Client: The target is a GIY-YIG domain-containing protein from Bacteria candidate phyla.

Target sequence: MYYVYVLLSQKKKSLYIGYTTDLKKRLINHNSGKSRATKPFIPYKLIFYEAFLSPKDAKAREVYLKSGWGLRSLKKINRSISFR

Starting nanobody, numbered sequentially along its chain: EVQLVESGGGLVQPGGSLRLSCAASGFTFSDYYMNWVRQAPGKGLEWVAVINVDGSSTDYVDSVKGRFTISRDNAKKSLYLQMNSLRAEDTAVYYCAIGARGGGVYDLSIPYVRGQGTLVTVSS

The two are predicted to dock like this:
Amino acid sequence: MYYVYVLLSQKKKSLYIGYTTDLKKRLINHNSGKSRATKPFIPYKLIFYEAFLSPKDAKAREVYLKSGWGLRSLKKINRSISFR
Amino acid sequence: EVQLVESGGGLVQPGGSLRLSCAASGFTFSDYYMNWVRQAPGKGLEWVAVINVDGSSTDYVDSVKGRFTISRDNAKKSLYLQMNSLRAEDTAVYYCAIGARGGGVYDLSIPYVRGQGTLVTVSS
């Protein structure tokens, strides 16, 4: 399975959108400070993910979610999550 | 000041082609995903296409796949939409819009920014 996932910073108003084949390991790595891009904003909470059989479809979805327009759809889907 | 200026719209017959341009200034264009969105008369905004920071990955709404091509020139700070095989339902005001910064982190405090738009009318 190929995953596109969304992390919400518990420290700052920030989302991280990523792609992985191992979601649990990737979340641990982010929260352990192993990624330079996400280290200033840890800890993160996983708030949403999608699973795909096709890596091509997962990559296309990642690009869409990073469009900013995809952010609007994430807010609509995740109505119970505060993005403030 | 962040500015996005769309151009290249006009009146075209069904089956025709247009190329839209978006000139960007006031931010590091090459660091951001970029989009085209559109608004048909009396309707809400519809996302059309997205391109990543170096142009290596794109995606499109299903209704335009195979007909529209998004591209960018980072040296010229410009975003493009090549529209072929145009249909009446493509009639809309087209906007370019700033997406996520590269590296996968999206700062929720940065407001969504788009230009004033360019009108595309597809009519016989």

Consultant: Every structure and binding outcome here is computed rather than measured.

Client: Evaluate the effect of Y33E/G103L on the binder's affinity for the target.

Consultant: Predicted affinity decreases, so the starting design remains our reference. There, binder Y33 in CDR1 rests against target K66, while G103 in CDR3 grazes target Y16 and A37. The mutant cannot be placed reliably, so either the lost ring or the added leucine could be responsible.

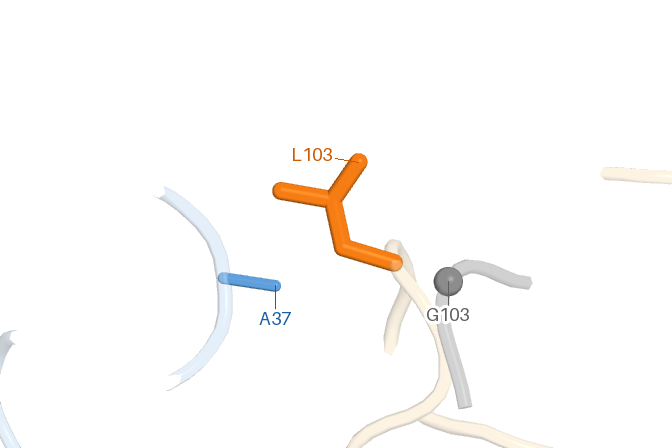
G103L beside target A37, with the old residue in gray, the new side chain in orange and the target in blue. In every panel, a dashed line is a polar contact in that particular model; only those that persist from model to model count as bonds in the text.

Client: I'm worried V50A/G103D might wreck binding. Should I be?

Consultant: No, it is predicted to enhance binding. Shortening binder V50 in CDR2 loosens its contact with target V63 and S67, but D103 settles against target A37, which glycine only brushed. That closer fit may explain the gain, though the edits come together. This mutant becomes the reference.

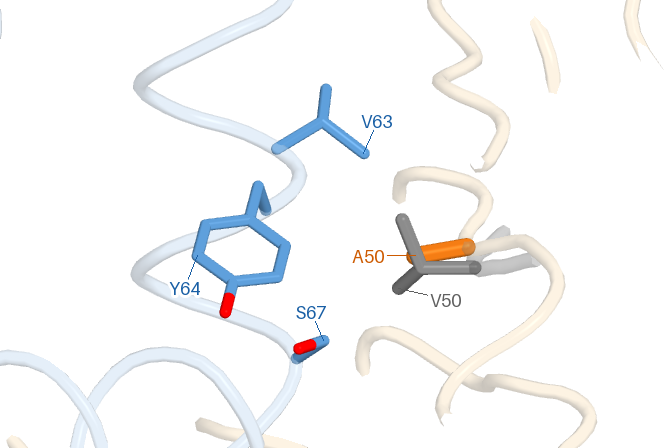
V50A beside target V63, Y64 and S67.

Client: How would N35T/G99D/L108N change engagement with the target?

Consultant: It is predicted to weaken engagement greatly. In the reference, binder L108 makes a backbone hydrogen bond with target K13 and nestles among S14, L15, L71 and F83. Binder N35 meets target S67, and G99 lies close by. No dependable pose emerges. Polar asparagine may suit the leucine's greasy site poorly, but any of these edits could contribute.

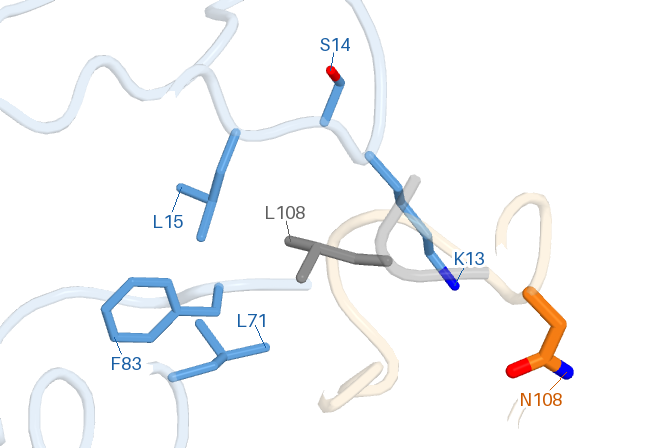
L108N, overlaid on the reference pose, among target K13, S14, L15, L71 and F83.

Client: Classify the effect of N35S/A50N/D59I on binding as increased, decreased or unchanged.

Consultant: Essentially unchanged in the prediction, so the reference stays. Binder S35 has less contact with target S67 than asparagine had, while N50 has more. Binder I59 keeps the contact with target V63 and adds Y64, and binder Y106 gains hydrogen bonds to the target backbone at L65 and S67. Gains and losses may cancel.

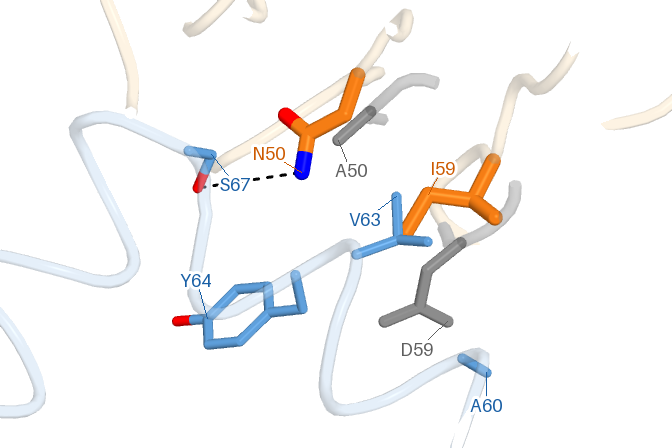
D59I and A50N near target A60, V63, Y64 and S67.

Client: Evaluate what G99D/Y112F does to affinity.

Consultant: Predicted affinity falls sharply. Binder G99 skims target K66, S67 and G68 in the reference, and Y112 skims target G68 and W69. The mutant has no trustworthy placement. G99D also appears in an earlier large loss, which suggests little room for a side chain there.

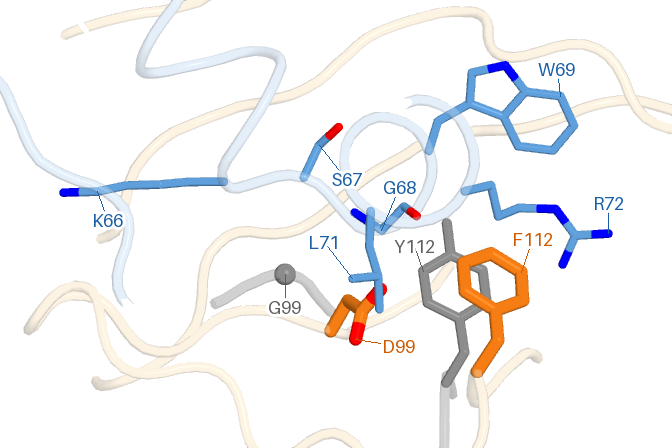
G99D and Y112F near target K66, S67, G68 and W69.

Client: Should I worry that N35S/D107G might wreck binding?

Consultant: Yes, binding is predicted to worsen greatly. Binder N35 normally leans on target S67, while D107 has only a glancing contact with target K13. The mutant's pose is uncertain. Since N35S is tolerated in another combination, suspicion falls on D107G. Glycine might make CDR3 too flexible, although the contacts do not show that.

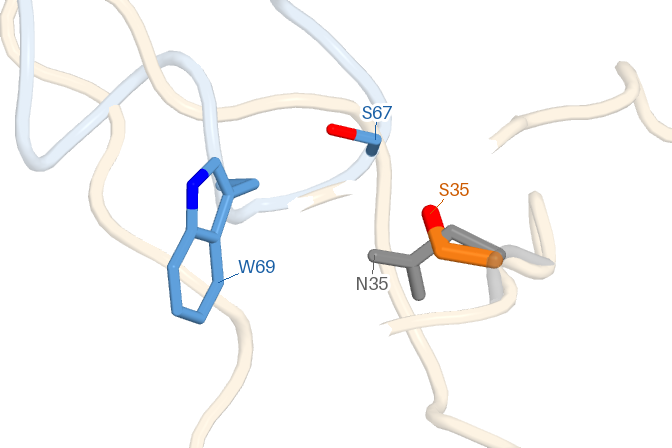
N35S, overlaid on the reference pose, beside target S67 and W69.

Client: How would Y106L/Y112T change engagement?

Consultant: It leaves predicted engagement about the same, and neither edit is kept. Binder L106 preserves the tyrosine's backbone hydrogen bond with target L15 and its contact with L71, and also lies against L15. Binder T112 gives up light contacts with target G68 and W69. In this setting, leucine seems an adequate hydrophobic substitute.

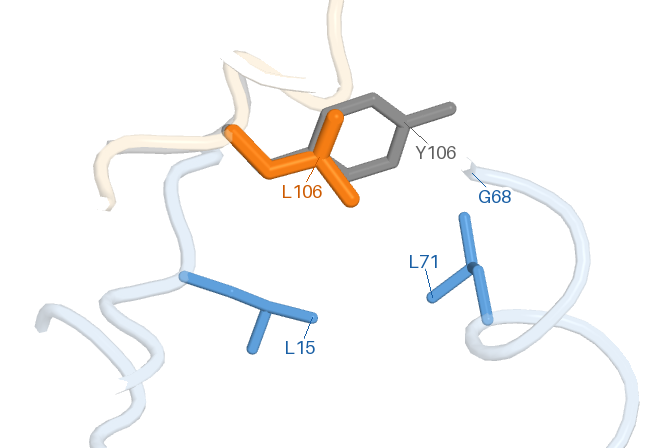
Y106L beside target L15, G68 and L71.

Client: Classify binding with D59W/G102E: increased, decreased or unchanged?

Consultant: Increased, as modelled, and this mutant becomes the reference. Binder W59 meets target V63 as aspartate did, but offers a nonpolar ring. Binder E102 hydrogen-bonds through its backbone to target K66, which glycine only grazed. Elsewhere, the binder's D103 backbone gains a bond to target Y16, while its W47 loses target Y64. Neither edit can take the credit alone.

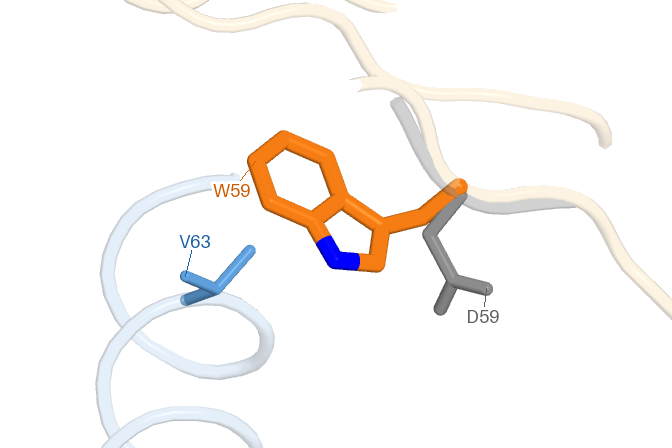
D59W beside target V63, with the previous binder overlaid on the new pose.

Client: Evaluate the effect of W59D/V105I on affinity.

Consultant: Computed affinity decreases. Binder I105 keeps valine's contacts with target A37 and F41 and adds Y16 and T38. Binder position 59 shifts from target V63 to A60, and W47 regains target Y64. Losing the tryptophan may outweigh those additions here, so a wider spread of contacts is no guarantee.

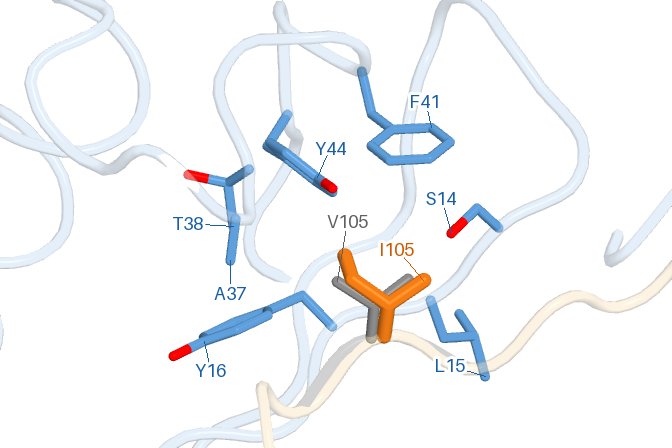
V105I among target Y16, A37, T38 and F41.

Client: I'm worried about binding with W59D/Y106L. Should I be?

Consultant: Yes, it is predicted to be far weaker. Binder L106 keeps the backbone bond with target L15, but trades the ring's contacts with L15, G68 and L71 for I17. Binder D59 still reaches target V63. However, binder E102, V105 and Y112 lose their links to target K66, F41 and G68, respectively. Given the earlier neutral result with Y106L, its effect may depend on the surrounding sequence.

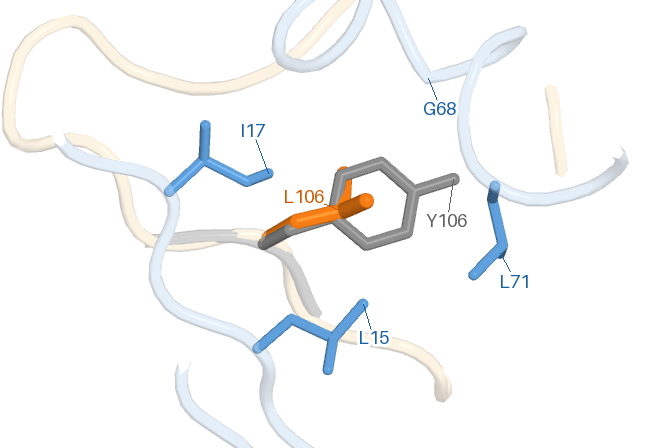
Y106L among target L15, I17, G68 and L71.

Client: How would Y33E/Y106I alter engagement?

Consultant: It weakens modelled engagement severely. The binder gives up the ring lying against target K66 and the ring lying against target L15, G68 and L71, and no reliable pose results. Glutamate might seem a natural partner for lysine, but neither mutant carrying Y33E supports that idea.

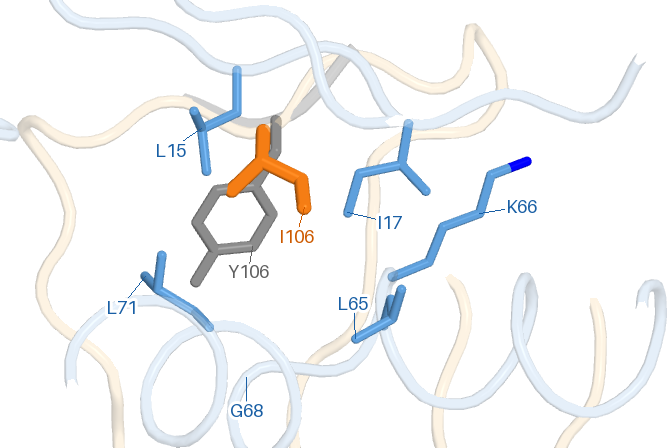
Y106I near target L15, I17, G68 and L71.

Client: Is binding increased, decreased or unchanged by V105I/Y106Q?

Consultant: Decreased, according to the prediction. Binder I105 again extends to target Y16 and T38, but Q106 retains only the backbone bond with target L15. Binder V37 also loses target W69. Polar glutamine probably replaces the ring poorly beside the target's leucines, though its effect is not isolated.

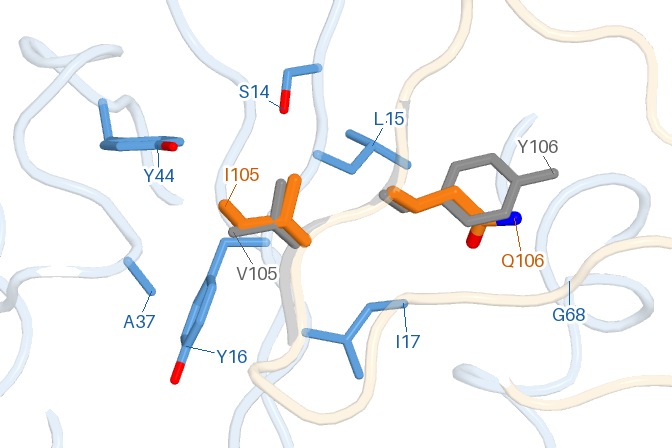
V105I and Y106Q near target L15, Y16, A37 and G68.

Client: Evaluate W59Y/D103L/V105W for its effect on affinity.

Consultant: Expected affinity drops steeply. In the reference, binder W59 covers target V63, D103 and V105 both adjoin target A37, and V105 also meets target F41. The mutant cannot be positioned with confidence. Leucine and tryptophan together may crowd that target loop, but the cause is unresolved.

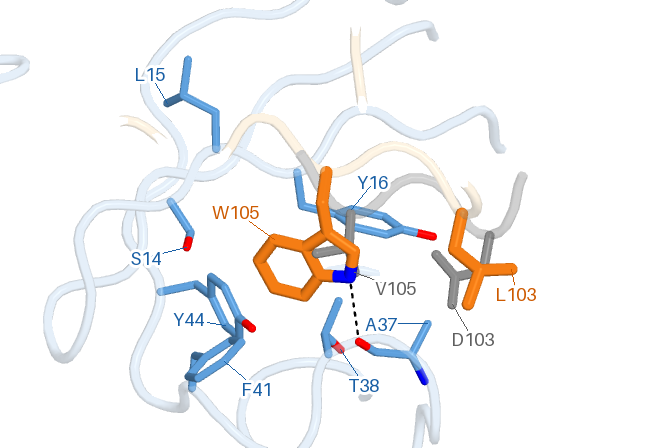
V105W and D103L near target Y16, A37, T38 and F41.

Client: Should I be concerned that D103W/L108I might spoil binding?

Consultant: Yes, a large loss is predicted. Binder D103 ordinarily touches target A37 and bonds through its backbone to target Y16, while L108 fits against target K13, S14, L15 and F83. The new arrangement is too uncertain to read. Tryptophan's bulk, or isoleucine's branching next to the backbone, could disturb the fit.

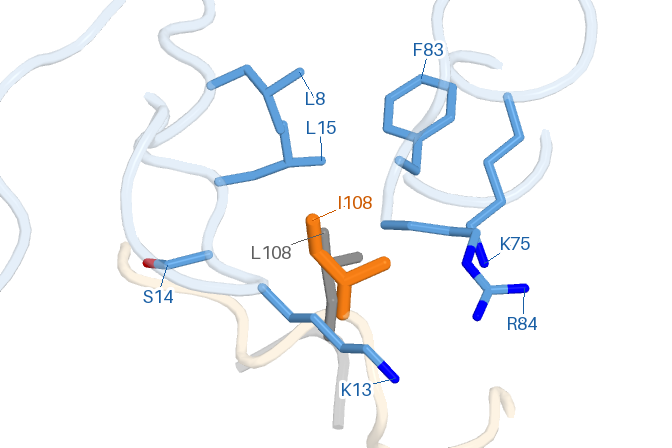
L108I among target K13, S14, L15 and F83.

Client: How would Y106I/Y112D change the binder's engagement?

Consultant: It weakens predicted engagement. Binder I106 keeps the backbone bonds and touches target L15, I17 and L71. Binder D112 forms a salt bridge with target R72, but loses the tyrosine's contacts with target G68 and W69 and its hydrogen bond to the S67 backbone. Binder N35 loses its bond there too. The charge pair apparently does not make up for the other changes.

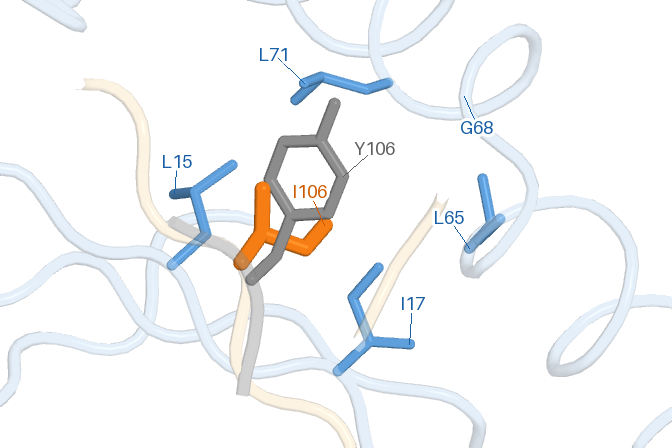
Y106I beside target L15, I17, L65, G68 and L71.

Client: Classify the effect of R101L/V105H on binding.

Consultant: Greatly decreased, as computed. Binder H105 reaches further than valine, touching target Y16, T38 and F41 and hydrogen-bonding to Y44 and the A37 backbone. Binder L101 loses arginine's faint contact with target A37. Meanwhile, binder Y33 and E102 lose their hold on target K66, and D103 its bond to target Y16. The local gains may come at the expense of how the loops sit.

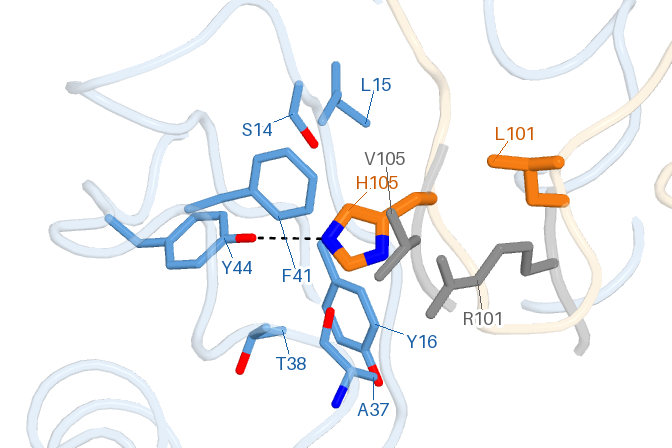
V105H and R101L with target Y16, A37, T38, F41 and Y44.

Client: Evaluate the effect of Y33F/G99R on affinity.

Consultant: Predicted affinity decreases greatly. Binder Y33 and G99 both lie by target K66 in the reference, and the mutant yields no credible pose. Phenylalanine keeps the ring, whereas arginine puts a long, charged side chain where there was none. Along with the G99D mutants, this suggests position 99 needs to stay small.

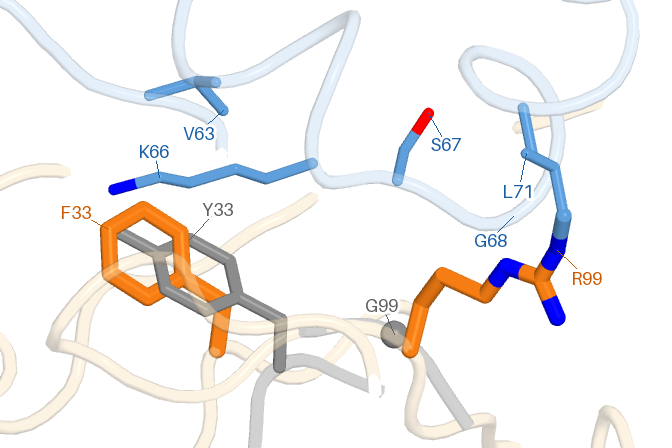
G99R and Y33F near target V63, K66, S67 and G68.

Client: I'm worried A50V/W59D/V105I might wreck binding. Should I be?

Consultant: No, binding is predicted to improve, and this mutant becomes the reference. Binder V50 sits against target S67, which alanine only brushed, and I105 adds target T38 to A37 and F41. Binder D59 gives up target V63 and just grazes Y64. Binder W47 regains target Y64, while V37 loses target W69 and D103 its bond to target Y16.

W59D/V105I alone is predicted to weaken the same reference, so A50V makes the difference in this combination, perhaps by filling space beside target S67. That also hints that G103D drives the earlier gain with V50A/G103D.

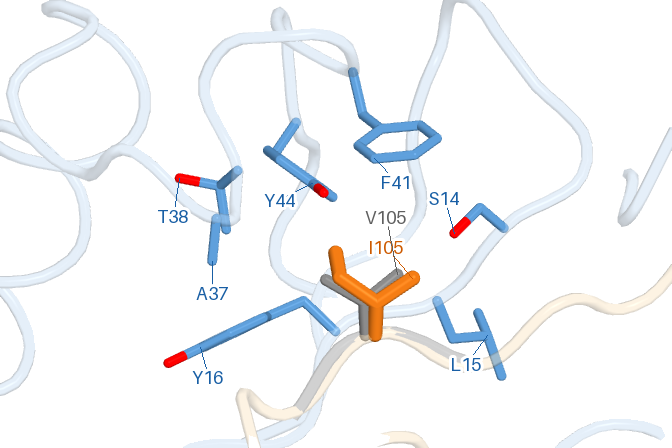
V105I beside target Y16, A37, T38 and F41.

Client: How would E102G/I105L/Y112D change engagement?

Consultant: It weakens engagement in the prediction. Binder G102 keeps the backbone bond to target K66, so that bond does not require glutamate. Binder L105 exchanges target T38 for Y16. Binder D112 pairs with target R72 and still touches W69, but loses G68 and the bond to the S67 backbone. Binder Y106 also loses its bond to target S14. Y112D is again a plausible cause, though not an isolated one.

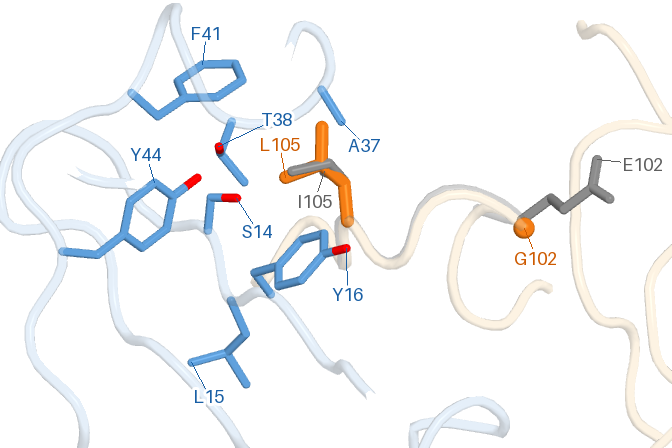
I105L and E102G with target Y16, A37, T38 and F41.

Client: Which design ranks best overall?

Consultant: The reference established by A50V/W59D/V105I. Positions 50 and 59 are back to their starting residues, so it differs from the start by G102E/D103 and I105 side chains alone, that is, by the edits G102E/G103D/V105I. It is predicted to bind far better than the start, with moderate confidence in the modelled interface.

Its sequence: EVQLVESGGGLVQPGGSLRLSCAASGFTFSDYYMNWVRQAPGKGLEWVAVINVDGSSTDYVDSVKGRFTISRDNAKKSLYLQMNSLRAEDTAVYYCAIGAREDGIYDLSIPYVRGQGTLVTVSS

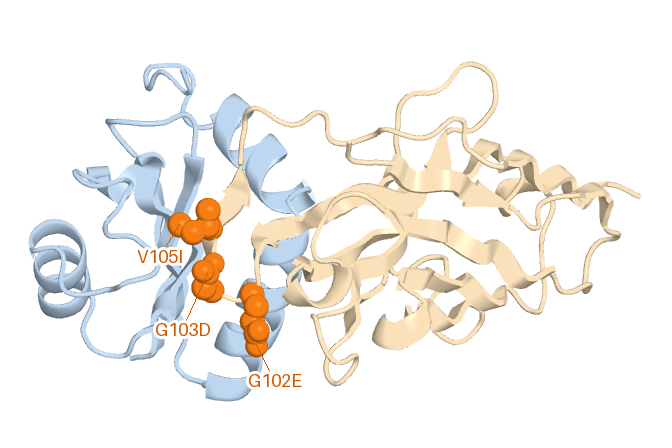
The whole final complex, with the target in pale blue, the binder in pale orange and side chains that differ from the start as orange spheres.

Client: What does this target want from a binder?

Consultant: The predictions favor a CDR3 that runs along the target's strand, with binder G104, Y106 and L108 pairing backbone to backbone with target I17, L15 and K13. Its side chains do best as a medium-sized hydrophobic residue at 105 against target A37 and F41, tyrosine at 106 against target L15 and L71, and leucine at 108 against target L15 and F83. Binder E102 and D103 accompany predicted gains, though no contact shows that their charge matters.

Around the target's helical surface, the predictions favor binder Y33 and A100 at target K66, binder N35 and V50 at target S67, and framework L45 and W47 at target W69. Binder Y112 adds a ring against target G68 and W69 and a hydrogen bond to the S67 backbone.

They argue against giving the binder a charged side chain at 99, glutamate at 33, bulky hydrophobic residues at 103, large rings at 105, glutamine at 106, glycine at 107 or aspartate at 112, and against replacing L108. Each of those cautions is inferred from mutants with several edits. A new hydrogen bond or salt bridge does not ensure better predicted binding when established contacts are lost along with it.